Engineer: The target is a PH domain-containing protein from Streptomycetaceae.

Target sequence: MKSRQEALDWAEQLTAHLSQVAGIQINDEPAQQVFTSCVGRNGESATDGRFTLDFAVHSNVPNAGHNEVVRKVREVLTNEGLKITDYQEAPPTKATAILTARHPNSQYVVDVSSTAGDDRMVLGITTPCLMPPSGSPSSAPTATS

Starting minibinder: QNVILSPEEIEELIEESAQVYNQLRDKEDMKDPEKRKKVEEYKERVRKVYEQSDWLYRFYRFFLELLQ

Backbone model:
Amino acid sequence: MKSRQEALDWAEQLTAHLSQVAGIQINDEPAQQVFTSCVGRNGESATDGRFTLDFAVHSNVPNAGHNEVVRKVREVLTNEGLKITDYQEAPPTKATAILTARHPNSQYVVDVSSTAGDDRMVLGITTPCLMPPSGSPSSAPTATS
Amino acid sequence: QNVILSPEEIEELIEESAQVYNQLRDKEDMKDPEKRKKVEEYKERVRKVYEQSDWLYRFYRFFLELLQ
């Protein structure tokens, strides 16, 4: 279980870890965060505050270095037990490197890839559906009938 | 000549794309024609404009992976 702020803190820590693994630095671009409500088994939107977080930061990496980054990250995430779900190395003339991995237990997704622009890479996290911790105490019946 | 979105329109499309991806990111969902059609629609919307935002390019890549 995580609050929205705990999910943000966790995503920041994980992308910092990815940058250290790959030997690259997160740049000064604002982190992007998008929260969405979870969908239930019958297609209903969750009413208990469950959410998914999409989080991304960027790093300035020359195009020639993109394949080394995805190779390093693939190796380390595989050793940490994540499953690689997409992988592509770029040809010398075009920065199209891709790595996507999923954690087998908690099902979060990591992605590290080239961007549409040159000399930049994205470090991204997508959470699974998360339950915030405040649902039980705030939902306890305190009303007197 | 190209489709140009305002910054606000870009942010709205990012949020919509995130909602679509996070609701439909299971490959089993792509066997449902209606769900697959929705992902293909957003892939095409994003494809037209992803040069304006690296975030839209990121979701474009996610949609491509999902449809494979």

Nothing here is measured: the structures and all effects on binding are a model's predictions.

What is the predicted effect of Y50K+W55F+Y57E on binding?

Analyst: Decline, and a steep one. Binder W55 originally rests against target Q32 and F55, Y57 covers target T115 and A116, and Y50 grazes A116. The variant has no reliable placement, so the changes can't be judged separately. The starting design remains the template.

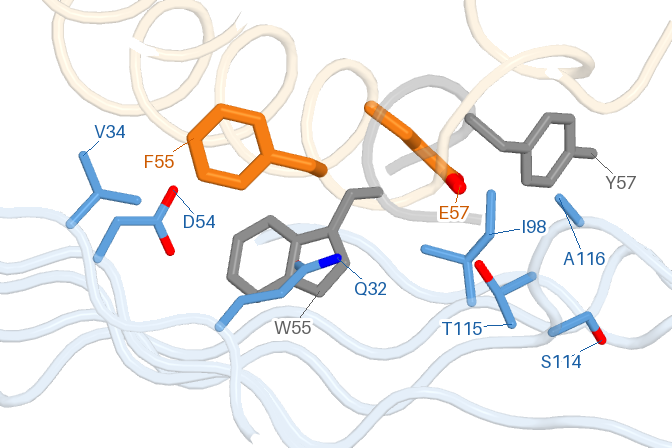
W55F and Y57E near target Q32, V34, T115 and A116, with old side chains gray, new ones orange and target residues blue. Dashes in these pictures mark polar contacts in a single prediction; the text counts only contacts that most of the models share.

Engineer: Does W55F alone leave predicted binding intact?

Analyst: Yes, and it improves it. The smaller ring in helix 4 keeps target Q32 and F55 and adds Q33, V34, D54 and A56. The binder shifts, bringing its I14 against target V34 and its Q19 against V39. Phenylalanine seems to fit this strand surface better, which points to the tyrosine replacements as the earlier trouble. W55F enters the template.

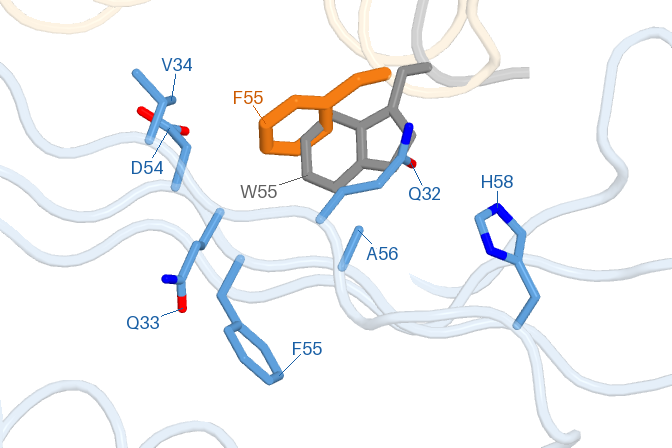
W55F among target Q32, Q33, V34, D54, F55 and A56.

Engineer: Is E12A+E15Q+L64S expected to bind better?

Analyst: No, about the same. Binder positions 12 and 64 have no lasting hold on the target either way, and 15 only skims the area around target V34. Some packing by binder Q19 and F55 disappears at no evident cost. The template stays.

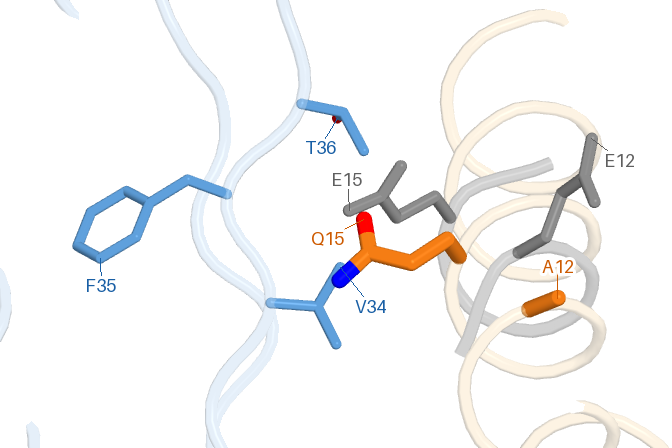
E15Q and E12A, with target V34, F35 and T36.

Engineer: Sum up the prediction for L24F+R61Y+F62L.

Analyst: Improvement, a large one. In helix 4, position 61 still lies against target I98 and 62 against D111, while 24 in helix 1 stays out of contact. Elsewhere, binder Y21 gains a hydrogen bond and E65 a salt bridge, both to target R102, and E51 meets A116. Binder R58 loses a hydrogen bond to target I125's backbone, and some packing by binder I14 and F55 goes too. The interface may be settling differently, though no single change can take the credit. All three join the template.

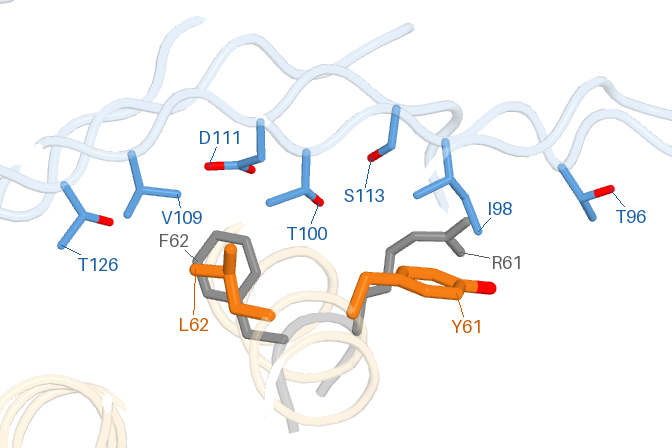
R61Y and F62L near target I98, T100, V109 and D111.

Engineer: Does predicted binding survive the reversal Y61R intact?

Analyst: No, it weakens. Either side chain reaches target I98, but an aromatic ring probably covers that hydrophobic residue better than charged arginine. Binder R58 regains its bond to target I125, while binder D54 loses its packing against H58. Tyrosine evidently contributes, and the template keeps it.

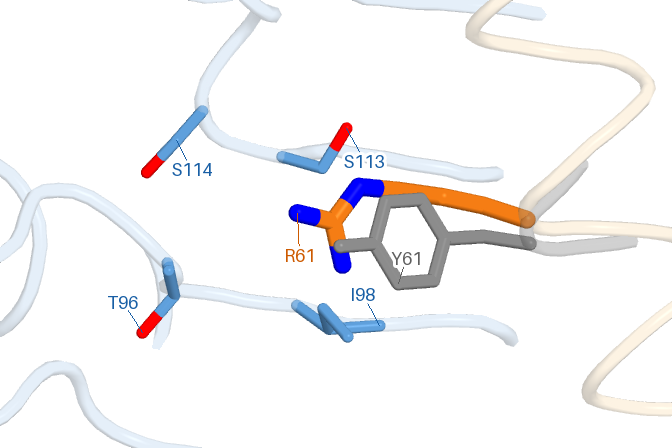
Y61R beside target T96, I98 and S113.

Engineer: Does E15Q by itself raise predicted binding?

Analyst: No, it stays about level. Glutamate in this helix 1 position brushes target V34 and T36, and glutamine also brushes F35. The charge seems unimportant at so light a contact. The template is unchanged.

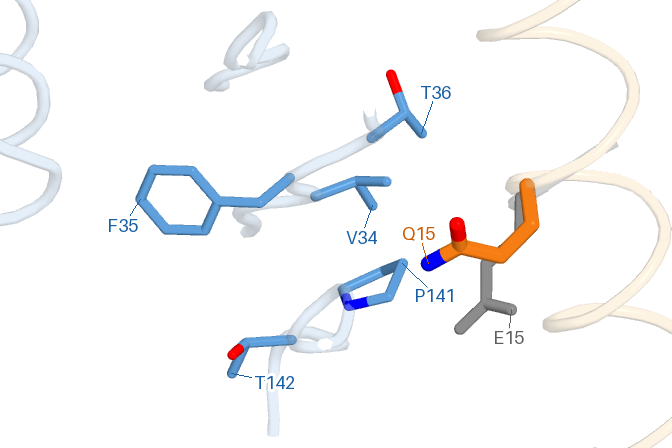
E15Q near target V34, F35 and T36.

Engineer: What is the forecast for R25N+Y50I+F59Y?

Analyst: A sharp decline, with no dependable bound structure. In the template, binder R25 hydrogen-bonds to the backbone of target Q107 and T127, F59 leans on target D54, and Y50 grazes A116. Asparagine may be too short to replace arginine, but the other changes could also matter. None is kept.

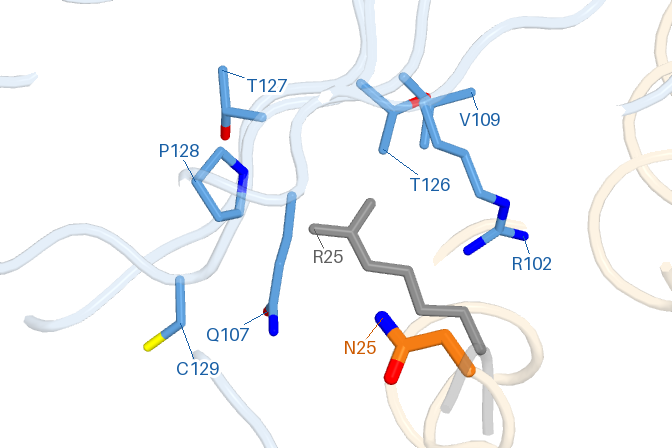
R25N laid onto the template's pose, near target R102, Q107 and T127.

Engineer: Does E11Q preserve binding in the model?

Analyst: Yes, essentially untouched. Binder E11 has no stable partner, and glutamine just reaches target V34. Binder E65 loses its hydrogen bond to target T85 and its packing against T100, apparently without penalty. The template stays.

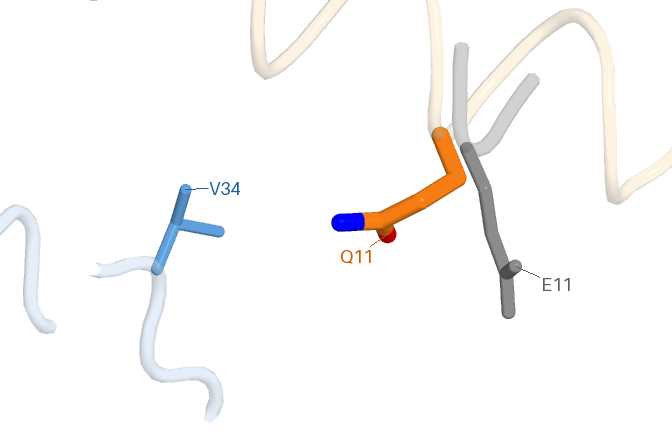
E11Q with target V34.

Engineer: Should A18I+Y21F+R25M bind better?

Analyst: No, it is predicted to bind far worse, and the model can't place it with confidence. These helix 1 changes remove the binder Y21 hydroxyl that can bond to target R102 and the R25 group that bonds to target backbone. They also add bulk where A18 sits close to target V34, T36 and D54. Any of these could hurt, and none is kept.

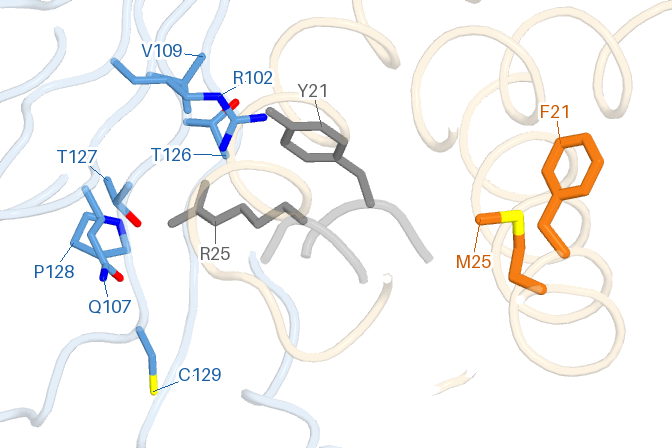
R25M and Y21F laid onto the template's pose, near target R102, Q107, T126 and T127.

Engineer: And the computed consequence of R25K+F59I+E65K?

Analyst: Decline, again large, with no trustworthy docking. Binder E65 normally lies along target T85, D86 and T100 and pairs with R102, which lysine would be expected to repel. The variant also gives up binder R25's branched hydrogen-bonding tip and the F59 ring against target D54, so the cause is unresolved. The template holds.

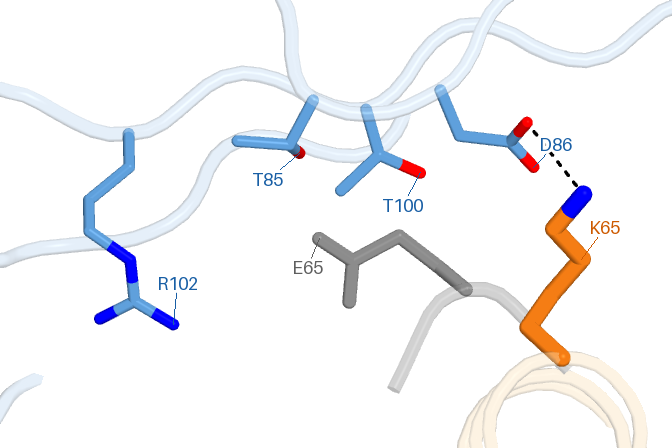
E65K near target T85, D86, T100 and R102.

Engineer: Does R25S leave predicted binding intact?

Analyst: No, it impairs it severely. Serine keeps the main-chain hydrogen bond to target R102 but loses those to the backbone of Q107 and T127. Binder Y21 and E65 also let go of R102, and binder R58's renewed bond to I125 doesn't compensate. Arginine's reach and donor groups appear to anchor this region, consistent with every variant that replaces it. R25 stays.

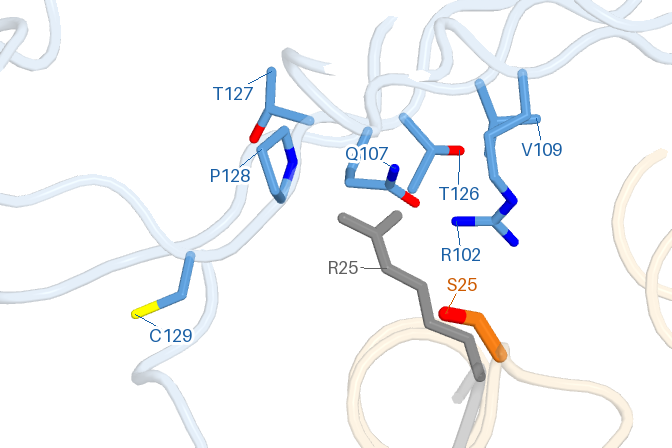
R25S near target R102, Q107 and T127.

Engineer: Does the model favor A18V+Y21W+Q23E?

Analyst: No, predicted binding falls a long way. Binder V18 now presses on target T36 and D54, W21 lies against V109 and hydrogen-bonds to T126, and E23 still meets V39. However, position 21's bond to target R102 is gone, as is binder E51's contact with A116. Those losses may outweigh the new packing, though the contacts don't single out a cause. The template stays.

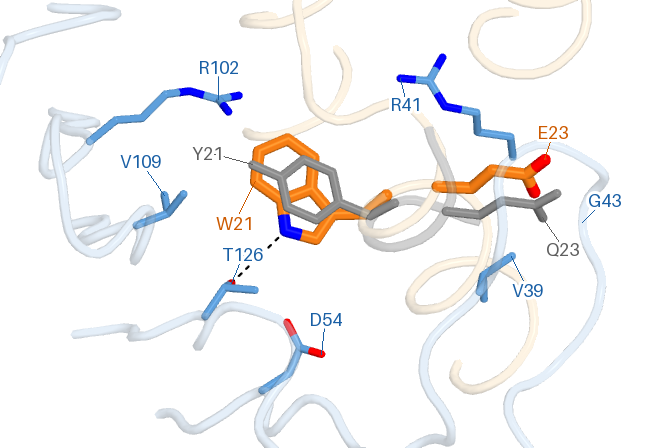
Y21W and Q23E near target V39, R102, V109 and T126.

Engineer: Briefly, what is predicted for N22E?

Analyst: A major decline. Binder N22, in helix 1, nestles against target T52 and hydrogen-bonds to both T52 and D54. With glutamate, no convincing complex emerges. Extra length or a negative charge beside target D54 could be responsible. N22 is retained.

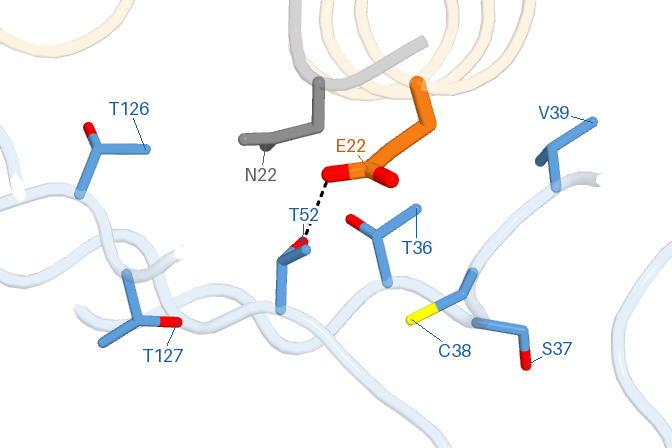
N22E near target T36, V39 and T52.

Engineer: Does the shorter N22D keep binding intact?

Analyst: No, it too is predicted to be far worse, with no settled position on the target. Aspartate matches asparagine's size, so length alone can't explain both results. Both acids lack the amide's hydrogen-bond donor and probably repel target D54. The template keeps asparagine.

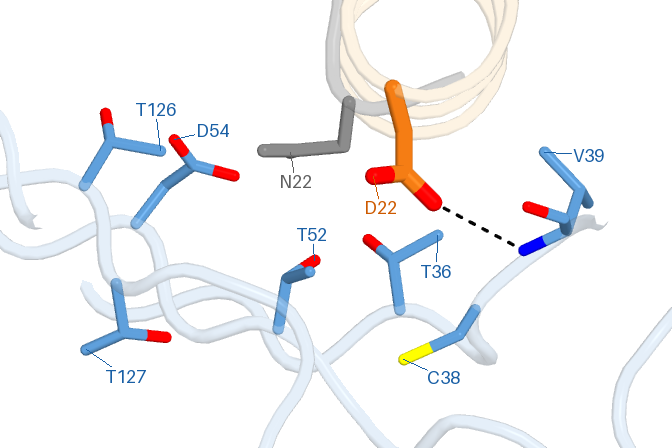
N22D near target T52, D54 and T126.

Engineer: Does D54N+Y57Q+L66V improve predicted binding?

Analyst: No, it is much worse, and the docking becomes uncertain. The binder's D54 forms a salt bridge with target R120, hydrogen-bonds to H58 and touches T115. Its Y57 covers target T115 and A116, while L66 only skims R102. Losing the charge or the ring seems likeliest to matter, but neither is isolated. Nothing carries forward.

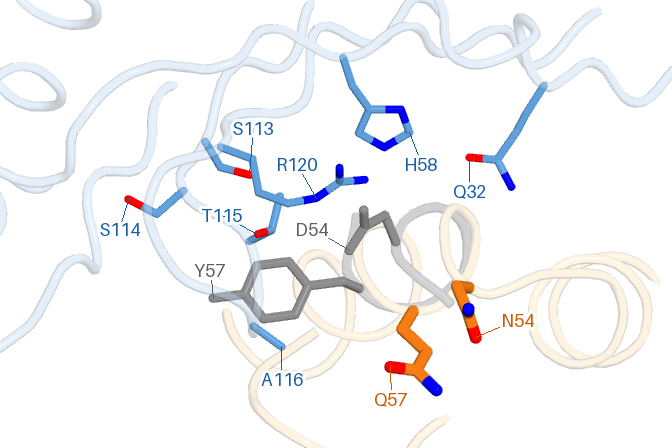
D54N and Y57Q laid onto the template's pose, near target H58, T115, A116 and R120.

Engineer: A verdict on the expected effect of S53Q?

Analyst: Decline. Binder S53, in the loop before helix 4, has no regular target partner. Glutamine adds a hydrogen bond to target Q32, and binder Y61 picks up S113, so the contacts don't explain the drop. Serine may better suit the start of the helix, and it stays.

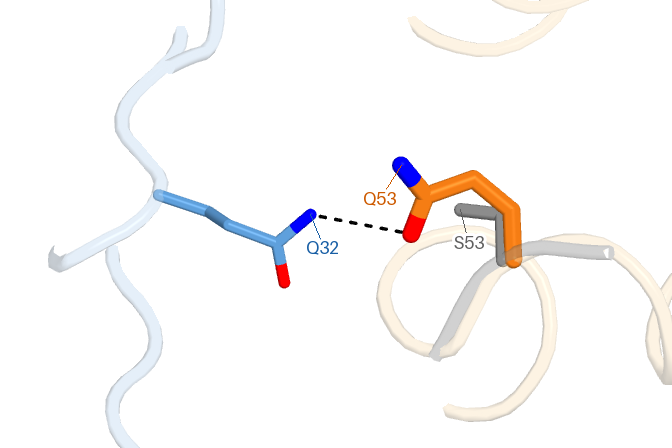
S53Q with target Q32.

Engineer: Is binding predicted to withstand Q23Y?

Analyst: No, it suffers badly. Binder Q23, in helix 1, rests against V39 in a target loop, and tyrosine leaves the model without a credible arrangement. A bulky, rigid ring may not fit there. The template stays.

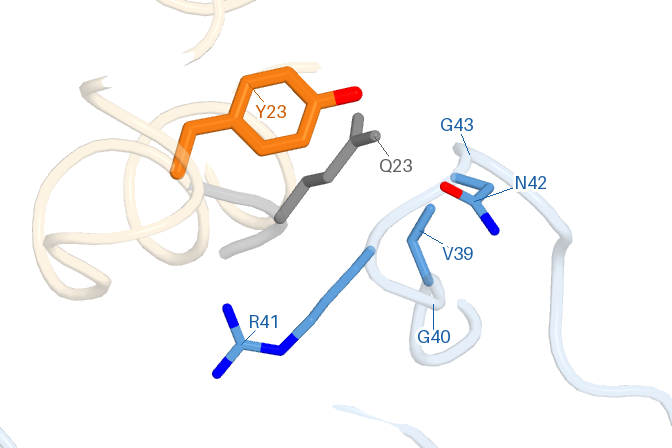
Q23Y laid onto the template's pose, beside target V39, G40 and R41.

Engineer: Which design comes out best overall?

Analyst: The one carrying L24F+W55F+R61Y+F62L. It is predicted to bind far better than the start, with a confidently modelled interface.

Final sequence: QNVILSPEEIEELIEESAQVYNQFRDKEDMKDPEKRKKVEEYKERVRKVYEQSDFLYRFYYLFLELLQ

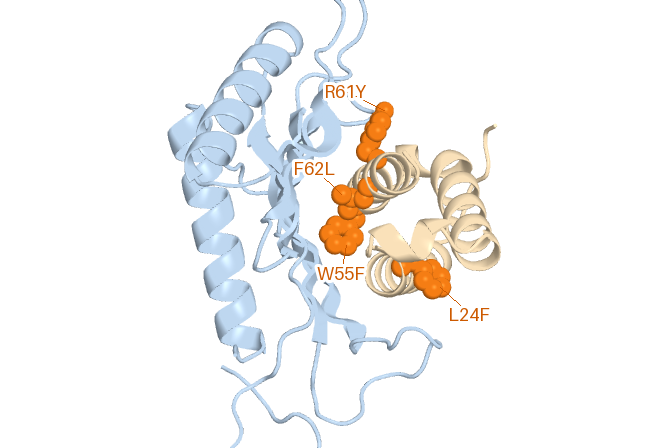
The final complex, with the target pale blue, the binder pale orange and side chains that differ from the start as orange spheres.

Engineer: What does this target want from a binder?

Analyst: The predictions favor two helices laid across its strands, combining aromatic packing with specific polar partners. In binder helix 1, single changes support a neutral amide at 22 for target T52 and D54, arginine at 25 for the backbone of Q107 and T127, and glutamine over tyrosine at 23 beside V39. In helix 4, they support phenylalanine over tryptophan at 55, against target Q32, V34 and A56, and tyrosine over arginine at 61, against I98.

Other preferences rest only on contacts or combined changes. Binder Y21 and E65 engage target R102, binder D54 pairs with R120, and binder R58 pairs with target D54 and D111. Binder Y57 covers target T115 and A116, F59 meets target D54, and L62 meets D111.

The predictions argue against acids at binder position 22, shortening R25, a large ring at 23 and glutamine at 53. The changes tried at 11, 12, 15 and 64 make little difference, and an added contact alone is no guarantee of better predicted binding.